Nanobody design review: a Rap1a/Tai family immunity protein

This site asks a binder to cover a largely nonpolar helical surface while also satisfying the charged side chains and exposed backbone of the loops around it. The target is a Rap1a/Tai family immunity protein from an unclassified Acidovorax, possibly a single domain of it, and the binder is a nanobody. All structures and outcomes here come from computation, and none has been measured.

Target sequence: MCLFLGLSAATASAADGNQLLDACQQAVKYFDGDKSDVDSFKALYCLGLVEGTRNTMVLLDQQDPAACVPASVANTQAVRIVVKYLRANPERLHLDASASILLSLMAAYPCPPRNAVK

Starting nanobody: QVQLQESGGGLVQAGGSLRLSCTASGRTYTSRPMGWFRQAPGKDREFVAAIRWSDGSTDNAGSVKGRFTISRDNAKNTVYLQMNSLKPEDTAVYYCAAAVLPGTLTLNSAAYWGQGTQVTVSS

Co-folded model of the target and the binder:
């Protein structure tokens, strides 16, 4: 009697900067051409979350976005910026993954001061 | 990017009141929550109250509900914590915090912190 194997999805706790860094390192490994030993689920998670966070940032605050990311910055480049930020800021690794992405982009692409008059 | 400065802490007798202030400088984000955490000696930092700049919605920890009121002054970029009916159990360092996401203010979403202000409630 072959019964349905109990597929239990691993219970995902709220992802933080530690989990994000681990996943985004897989994405960078893939971008750099080392595809033979990449955890593709982690790489796709990183890329999707970075893209989703970028899009949501713009939709939420079109007039006052958290970061001013040039349209020419590809998601693969943004992932590298996230890895750089997280490696440089271990004291922030406990923060939510989406917050970590925003902070990375804010550091790389700060917006002009609000209410600046030209 | 954002700098937070608390004021208004001090010594007060049980049953008394204090008002804490937190002034934000640098670039602020109107749709993001800002608020207060506290840390008593030997205990973990815990959420107290939060307010959203854009619509003024608030959230309070159950232990302070009805006694503490969070409010804002957008013109001064300042958030206030009015603390009434103070108890010795409210003795702690109170920290101002701000998030960069529009969700709830938690220890995992608080990206910016003030240096803290001591509140001491004598019995």
């Amino acid at each position: 009697m072959c019964l349905f194997l109990g597929l239990s999805a691993a219970t995902a706790s709220a992802a933080d900067g530690n989990q994000l860094l681990d996943a985004c390192q897989q994405a960078v490994k893939y971008f750099d051409g080392d595809k033979s030993d990449v955890d593709s689920f982690k790489a796709l998670y990183c890329l999707g979350l970075v893209e989703g966070t970028r899009n949501t940032m713009v939709l939420l605050d079109q007039q006052d976005p958290a970061a001013c990311v040039p349209a020419s910055v590809a998601n693969t480049q943004a992932v590298r910026i996230v890895v750089k930020y997280l490696r440089a800021n271990p004291e922030r690794l406990h923060l939510d993954a989406s917050a970590s992405i925003l902070l990375s982009l804010m550091a790389a692409y700060p917006c002009p001061p609000r209410n600046a008059v030209k | 990017q954002v700098q937070l400065q608390e004021s208004g802490g001090g010594l007060v007798q049980a049953g008394g009141s204090l008002r804490l202030s937190c002034t934000a400088s640098g670039r602020t984000y109107t749709s993001r929550p800002m608020g207060w955490f506290r840390q008593a000696p030997g205990k973990d930092r815990e959420f107290v109250a939060a307010i959203r700049w854009s619509d003024g919605s608030t959230d309070n920890a159950g232990s302070v509900k009805g006694r503490f009121t969070i409010s804002r002054d957008n013109a001064k970029n300042t958030v206030y914590l009015q603390m009434n009916s103070l108890k010795p159990e409210d003795t702690a360092v109170y920290y101002c915090a701000a998030a960069v996401l529009p969700g709830t203010l938690t220890l995992n979403s608080a990206a910016y912190w003030g240096q803290g202000t001591q509140v001491t409630v004598s019995s």

Numbering is sequential along each chain and follows no antibody scheme. At the start, the binder's CDR1 places R27 and R32 against target D64 and D61. In CDR3, V100, L101 and P102 cover the target's helices, while N108 and A111 hydrogen-bond through their backbones to target D96 and R92. Each mutant is built on, and compared with, the best design so far, called the template. Substitutions are always in the binder.

1. In this model, T28I/N108D appears to leave the binder much worse at binding the target, and no reliable complex emerges. T28 in CDR1 only grazes target D64 and R114, whereas N108 pairs backbone to backbone with target D96. An aspartate there may be repelled by D96, though the two substitutions are not separated.

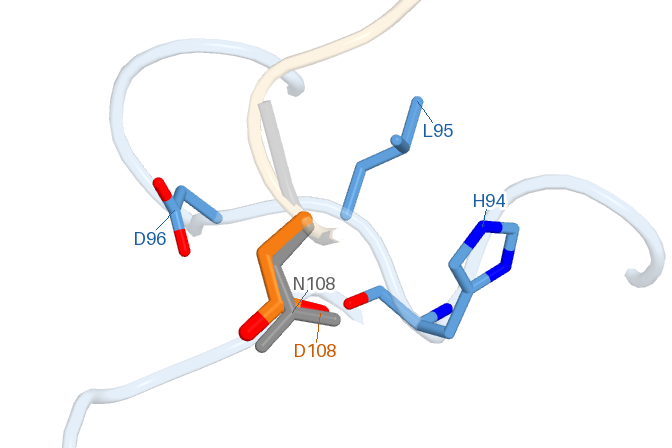
N108D, overlaid on the template's pose beside target H94, L95 and D96, with the old side chain gray, the new one orange and the target blue. Throughout, dashed lines are the polar contacts of just the one model drawn; some don't hold up in repeat predictions, and the text doesn't count them.

2. The T28M/L101W mutant's engagement with the target likely intensifies. M28 only brushes target R114. L101 lies against target S98, A99 and L102; the larger tryptophan keeps these and reaches T53 and T56. Binder N108 also gains a hydrogen bond to the target's H94 backbone, while V100 loses target M106. Wider helix coverage could help, but neither substitution can take the credit alone. This mutant becomes the template.

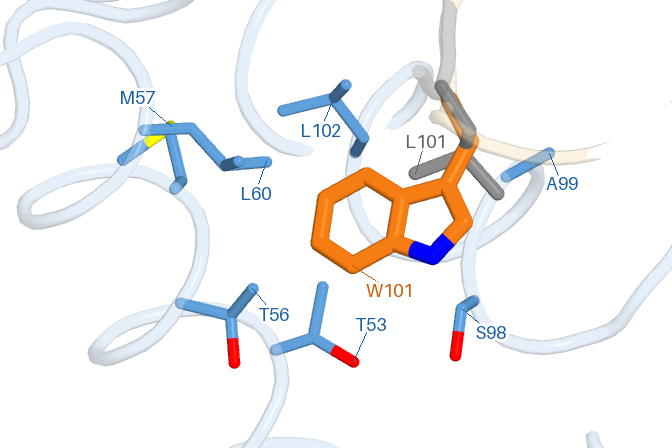
L101W among target T53, T56, M57, L60, S98, A99 and L102.

3. The thing to know about L107Y is that it is predicted to strengthen the interaction. The CDR3 leucine hardly meets target H94 and L95, but tyrosine rests against H94, plausibly because a flat ring suits a histidine neighbor. In CDR1, binder Y29 gains contact with target D61 and a hydrogen bond to the D64 backbone, although R27 draws near the like-charged target R114. L107Y joins the template.

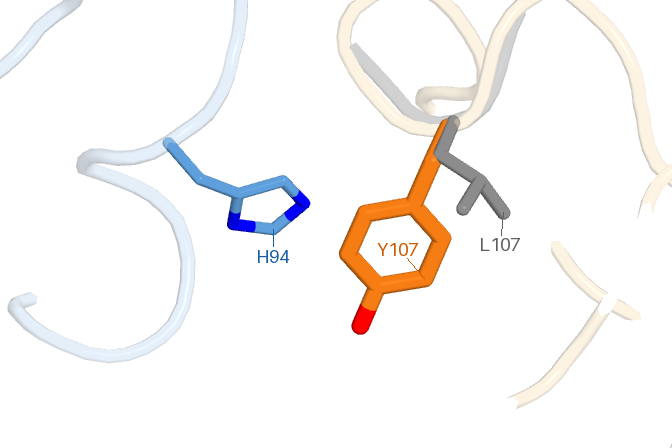
L107Y beside target H94.

4. With R32L/V100Y, the predicted affinity falls sharply, and the model cannot place the binder with confidence. Leucine cannot reproduce R32's salt bridge to target D61. V100 sits among target A99, L102 and L103, where tyrosine may be too bulky. Either could be responsible, and the template stays.

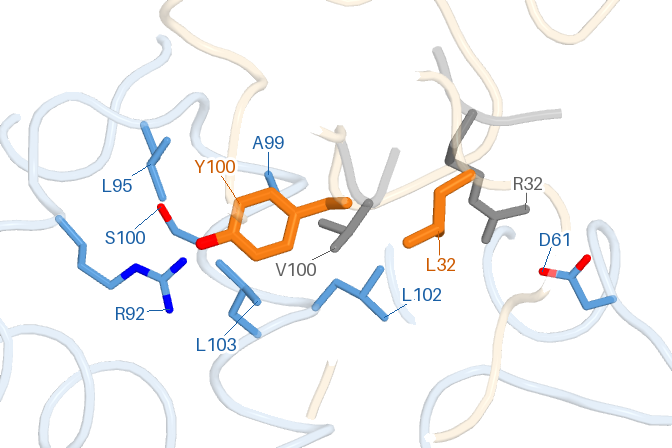
V100Y and R32L, overlaid on the template's pose near target D61, A99, L102 and L103.

5. The computed change in binding for Y107F/A111I is a large decrease. F107 still contacts target H94. I111 keeps target L103 and adds L95, but loses alanine's backbone hydrogen bond to R92, perhaps because the branched side chain displaces the loop. Binder Y29 also loses its D61 contact and D64 hydrogen bond on the target, and V100 loses L103. Neither substitution is kept.

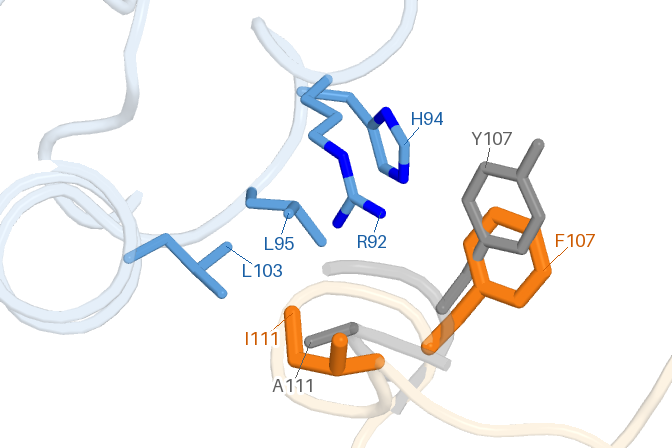
A111I and Y107F with target R92, H94, L95 and L103.

6. Judged against the template, the Y29F/N108T mutant's predicted hold is far looser, with no dependable pose. Phenylalanine lacks the hydroxyl that presumably links Y29 to the target's D64 backbone. Threonine, shorter and branched, may disturb N108's hydrogen bonds to the backbone of target H94 and D96.

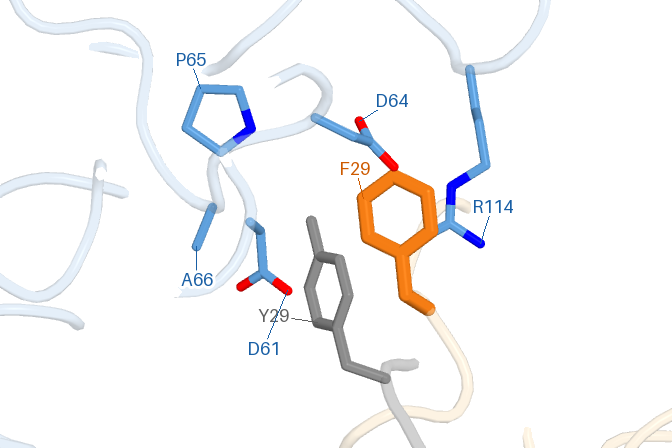
Y29F, overlaid on the template's pose near target D61, D64, P65 and A66.

7. In this model, P102L/S109A appears to make a much poorer binder. The local contacts explain little: L102 of the binder meets target L60 as proline does, and position 109 still just skims target L95 and D96. Elsewhere, binder Y29 leaves target D61 and moves its hydrogen bond from D64 to A66, while V100 and W101 pick up target M106 and M57. Proline may be holding CDR3 in shape.

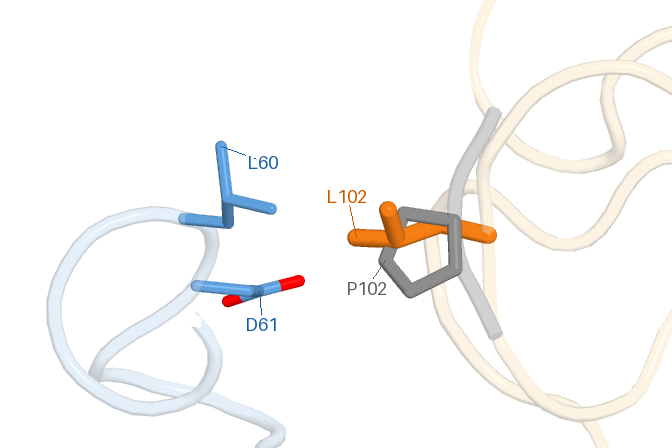
P102L near target L60 and D61, with the template overlaid on the mutant's pose.

8. The R32F/N108T mutant's engagement likely fades severely, and its placement is uncertain. Phenylalanine offers no charge to target D61, and threonine again replaces the asparagine bonded to the target's H94–D96 stretch. Since N108T also appears in mutant 6, the loss cannot be pinned on R32F.

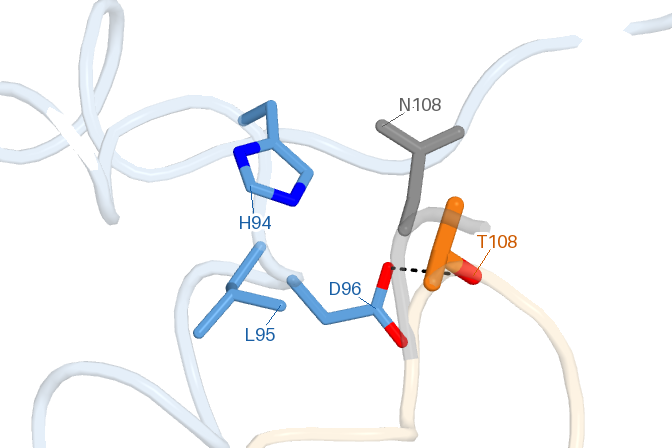
N108T beside target H94, L95 and D96.

9. The point about R27K/R32I is that it greatly weakens the modelled interaction. K27 preserves the salt bridge to target D64 and the hydrogen bond to the P65 backbone, but loses P112 and R114. I32 makes no lasting contact in place of the D61 salt bridge. Binder Y29 again shifts toward target A66, and N108 loses its bond to target H94. Arginine's branched head can bridge more partners than lysine's amine, which may be part of the cost.

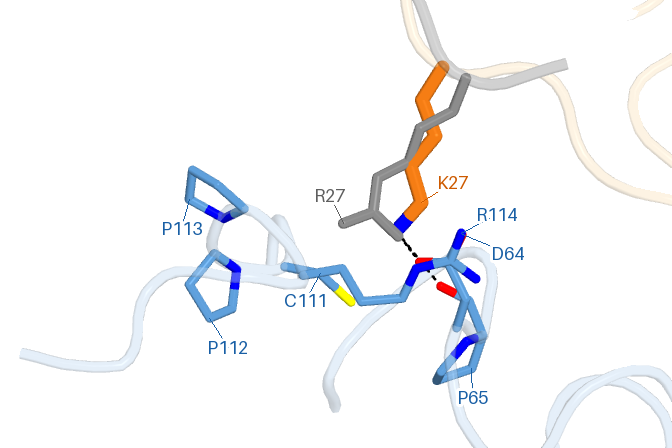
R27K with target D64, P65, P112 and R114.

10. With W101L, the predicted affinity stays about where it was. Tryptophan spans target T53, T56, L60, S98 and L102, while leucine covers just S98, A99 and L102. The extra reach therefore seems dispensable in this template, which cautions against attributing the gain in mutant 2 to tryptophan. The template retains W101.

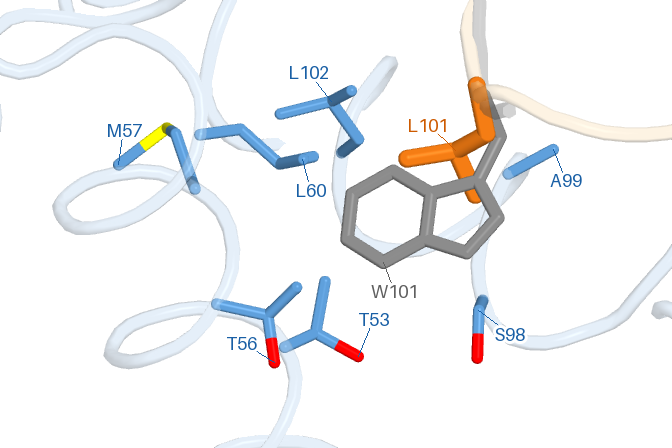
W101L among target T53, T56, L60, S98, A99 and L102.

11. For A111D/Y112T, the computed change is a steep drop in binding, without a credible complex. A111 bonds to target R92 through its backbone and lies against L103, so aspartate probably brings charge onto a nonpolar surface, despite the nearby arginine. Binder Y112 only skirts target R92, L103 and M106, but its ring could be supporting CDR3.

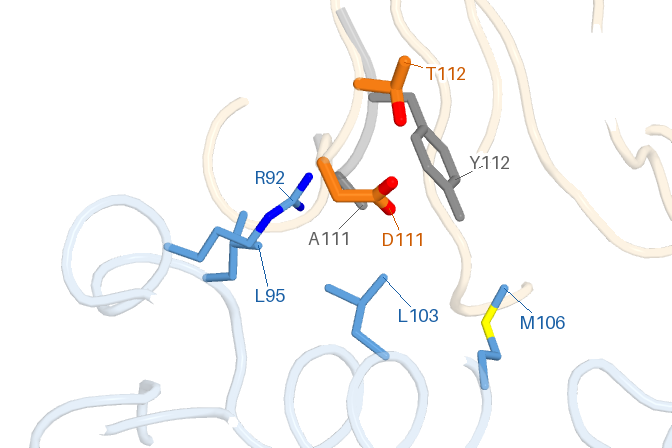
A111D and Y112T with target R92, L95, L103 and M106.

12. Next to the template, the R27H/Y29D mutant's expected grip is far weaker, and the model finds no convincing arrangement. Histidine is shorter than arginine and mostly uncharged, a poor match for target D64. Aspartate replaces a ring lying against target D61 and D64 with a charge both would likely repel.

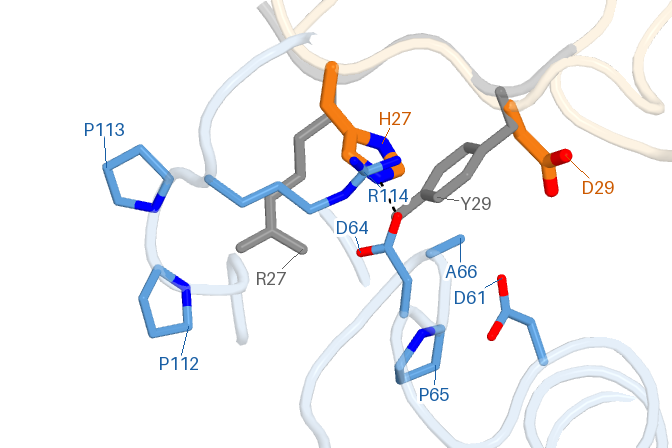
R27H and Y29D near target D61, D64, P65, P112 and R114.

13. In this model, N108F/A111E appears to leave binding much worse, again with no trustworthy pose. Phenylalanine has no polar group for the target's H94 backbone, and glutamate places a longer, charged side chain by target L103. Both may unsettle the backbone bonds that CDR3 makes to target D96 and R92.

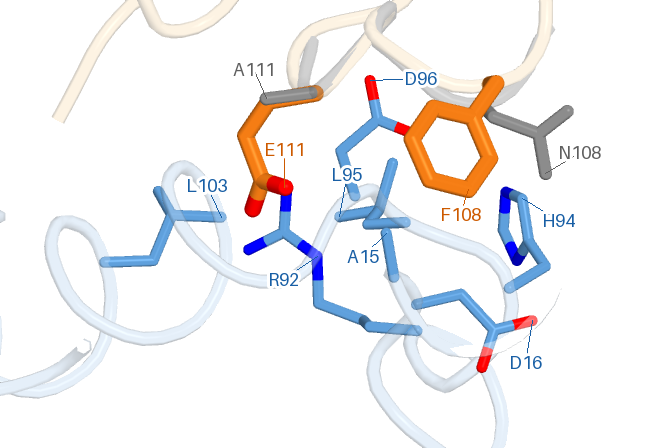
N108F and A111E, overlaid on the template's pose near target R92, H94, D96 and L103.

14. The Y29P/Y107S mutant's engagement likely declines a great deal. P29 touches target A66 in place of D61 and D64 and makes no hydrogen bond, while S107 scarcely reaches target H94 and L95. Binder R27 adds contact with target C111, which apparently does not make up for losing both rings.

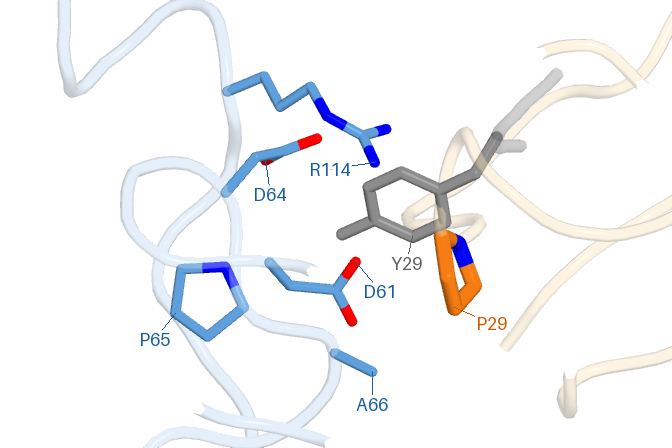
Y29P with target D61, D64, P65 and A66.

15. What matters about R27F/Y29L is that it is predicted to weaken the interaction severely. F27 only grazes target D64, with no salt bridge or backbone hydrogen bonds, and L29 has no stable partner. Binder V100 and Y112 gain contact with target M106 and L103, but hydrophobic side chains seem ill suited to the acidic loop facing CDR1.

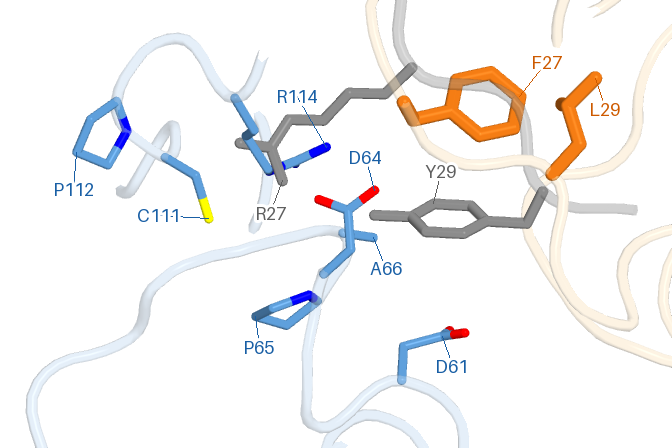
R27F and Y29L near target D61, D64, P65, P112 and R114.

16. With Y29V, the predicted affinity falls. Valine contacts target A66 and gives up tyrosine's contacts with D61 and D64, including the backbone hydrogen bond. Binder R27 gains target C111 and Y112 gains L103, without offsetting this. As a lone substitution, it shows that the model prefers tyrosine to valine here, probably for its reach and hydroxyl.

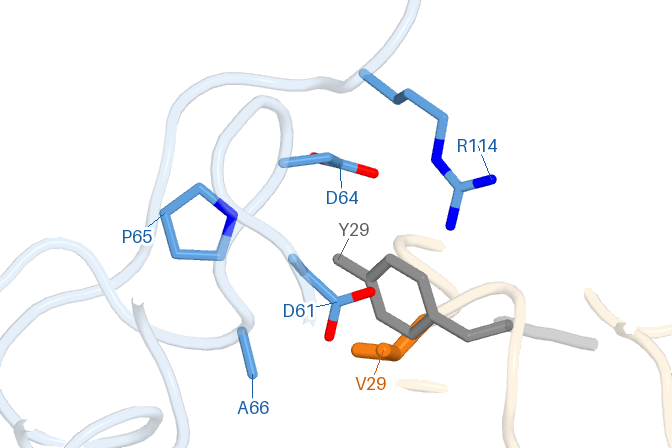
Y29V with target D61, D64, P65 and A66.

17. The computed effect of Y29F/Y107K is a large loss of binding. F29 lies against target D64 and A66 but makes no hydrogen bond, and K107 makes only glancing contact with target H94 and L95. This fits a role for both the hydroxyl at 29 and the ring at 107, without apportioning the loss.

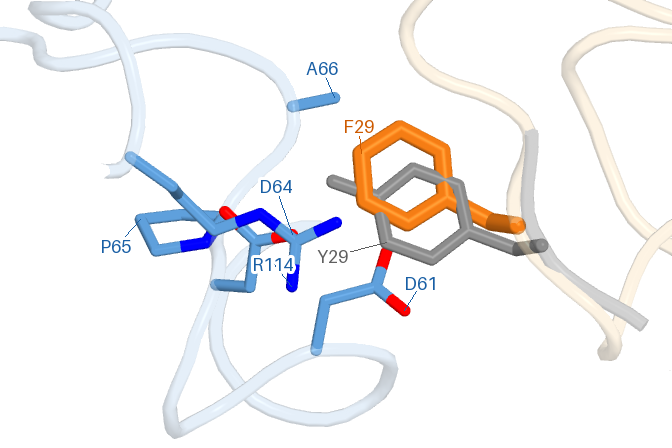
Y29F with target D61, D64, P65 and A66.

18. Compared with the template, the M28D mutant's predicted hold is far looser, and no reliable pose remains. M28 barely reaches target R114, so lost contacts do not explain this. A new negative charge may be unwelcome so near target D64, or may distort CDR1 between R27 and Y29. The template is unchanged.

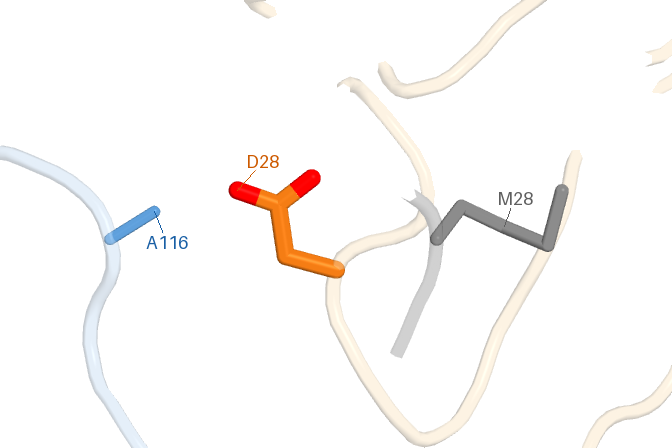
M28D near target A116.

The best design overall is mutant 3, which carries T28M/L101W/L107Y. It is predicted to bind far better than the starting nanobody, although its modelled interface is only moderately confident.

Final sequence: QVQLQESGGGLVQAGGSLRLSCTASGRMYTSRPMGWFRQAPGKDREFVAAIRWSDGSTDNAGSVKGRFTISRDNAKNTVYLQMNSLKPEDTAVYYCAAAVWPGTLTYNSAAYWGQGTQVTVSS

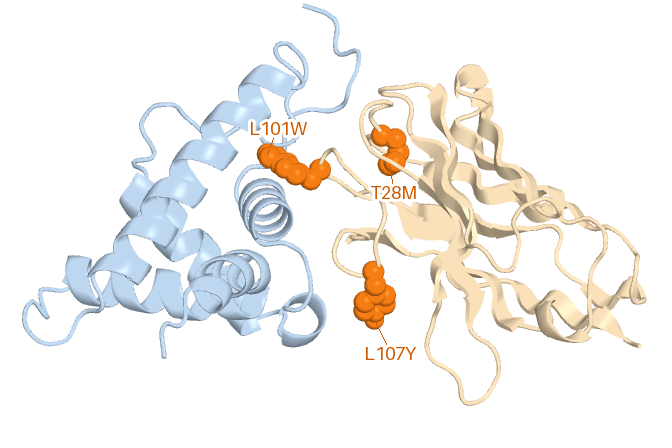
The final complex, with the target pale blue, the binder pale orange and the side chains that differ from the start as orange spheres.

The predictions favor a binder that is polar toward the target's acidic loop and hydrophobic toward its helices. In CDR1, that means arginines at 27 and 32 to pair with target D64 and D61, and tyrosine at 29 to bond to the D64 backbone. In CDR3, it means compact V100 and P102 on the helices, tryptophan or leucine at 101, and tyrosine at 107 against target H94. N108 and a small A111 hold the hydrogen bonds to target H94, D96 and R92.

The predictions disfavor aspartate at binder position 28 and valine at 29, each tested alone. They also argue against acidic residues at 29, 108 and 111, replacing either arginine, and added bulk at 100 or 111, though that evidence comes only from paired substitutions. Extra nonpolar contact does not appear to compensate for losing the hydrogen bonds and salt bridges around the rim of the site.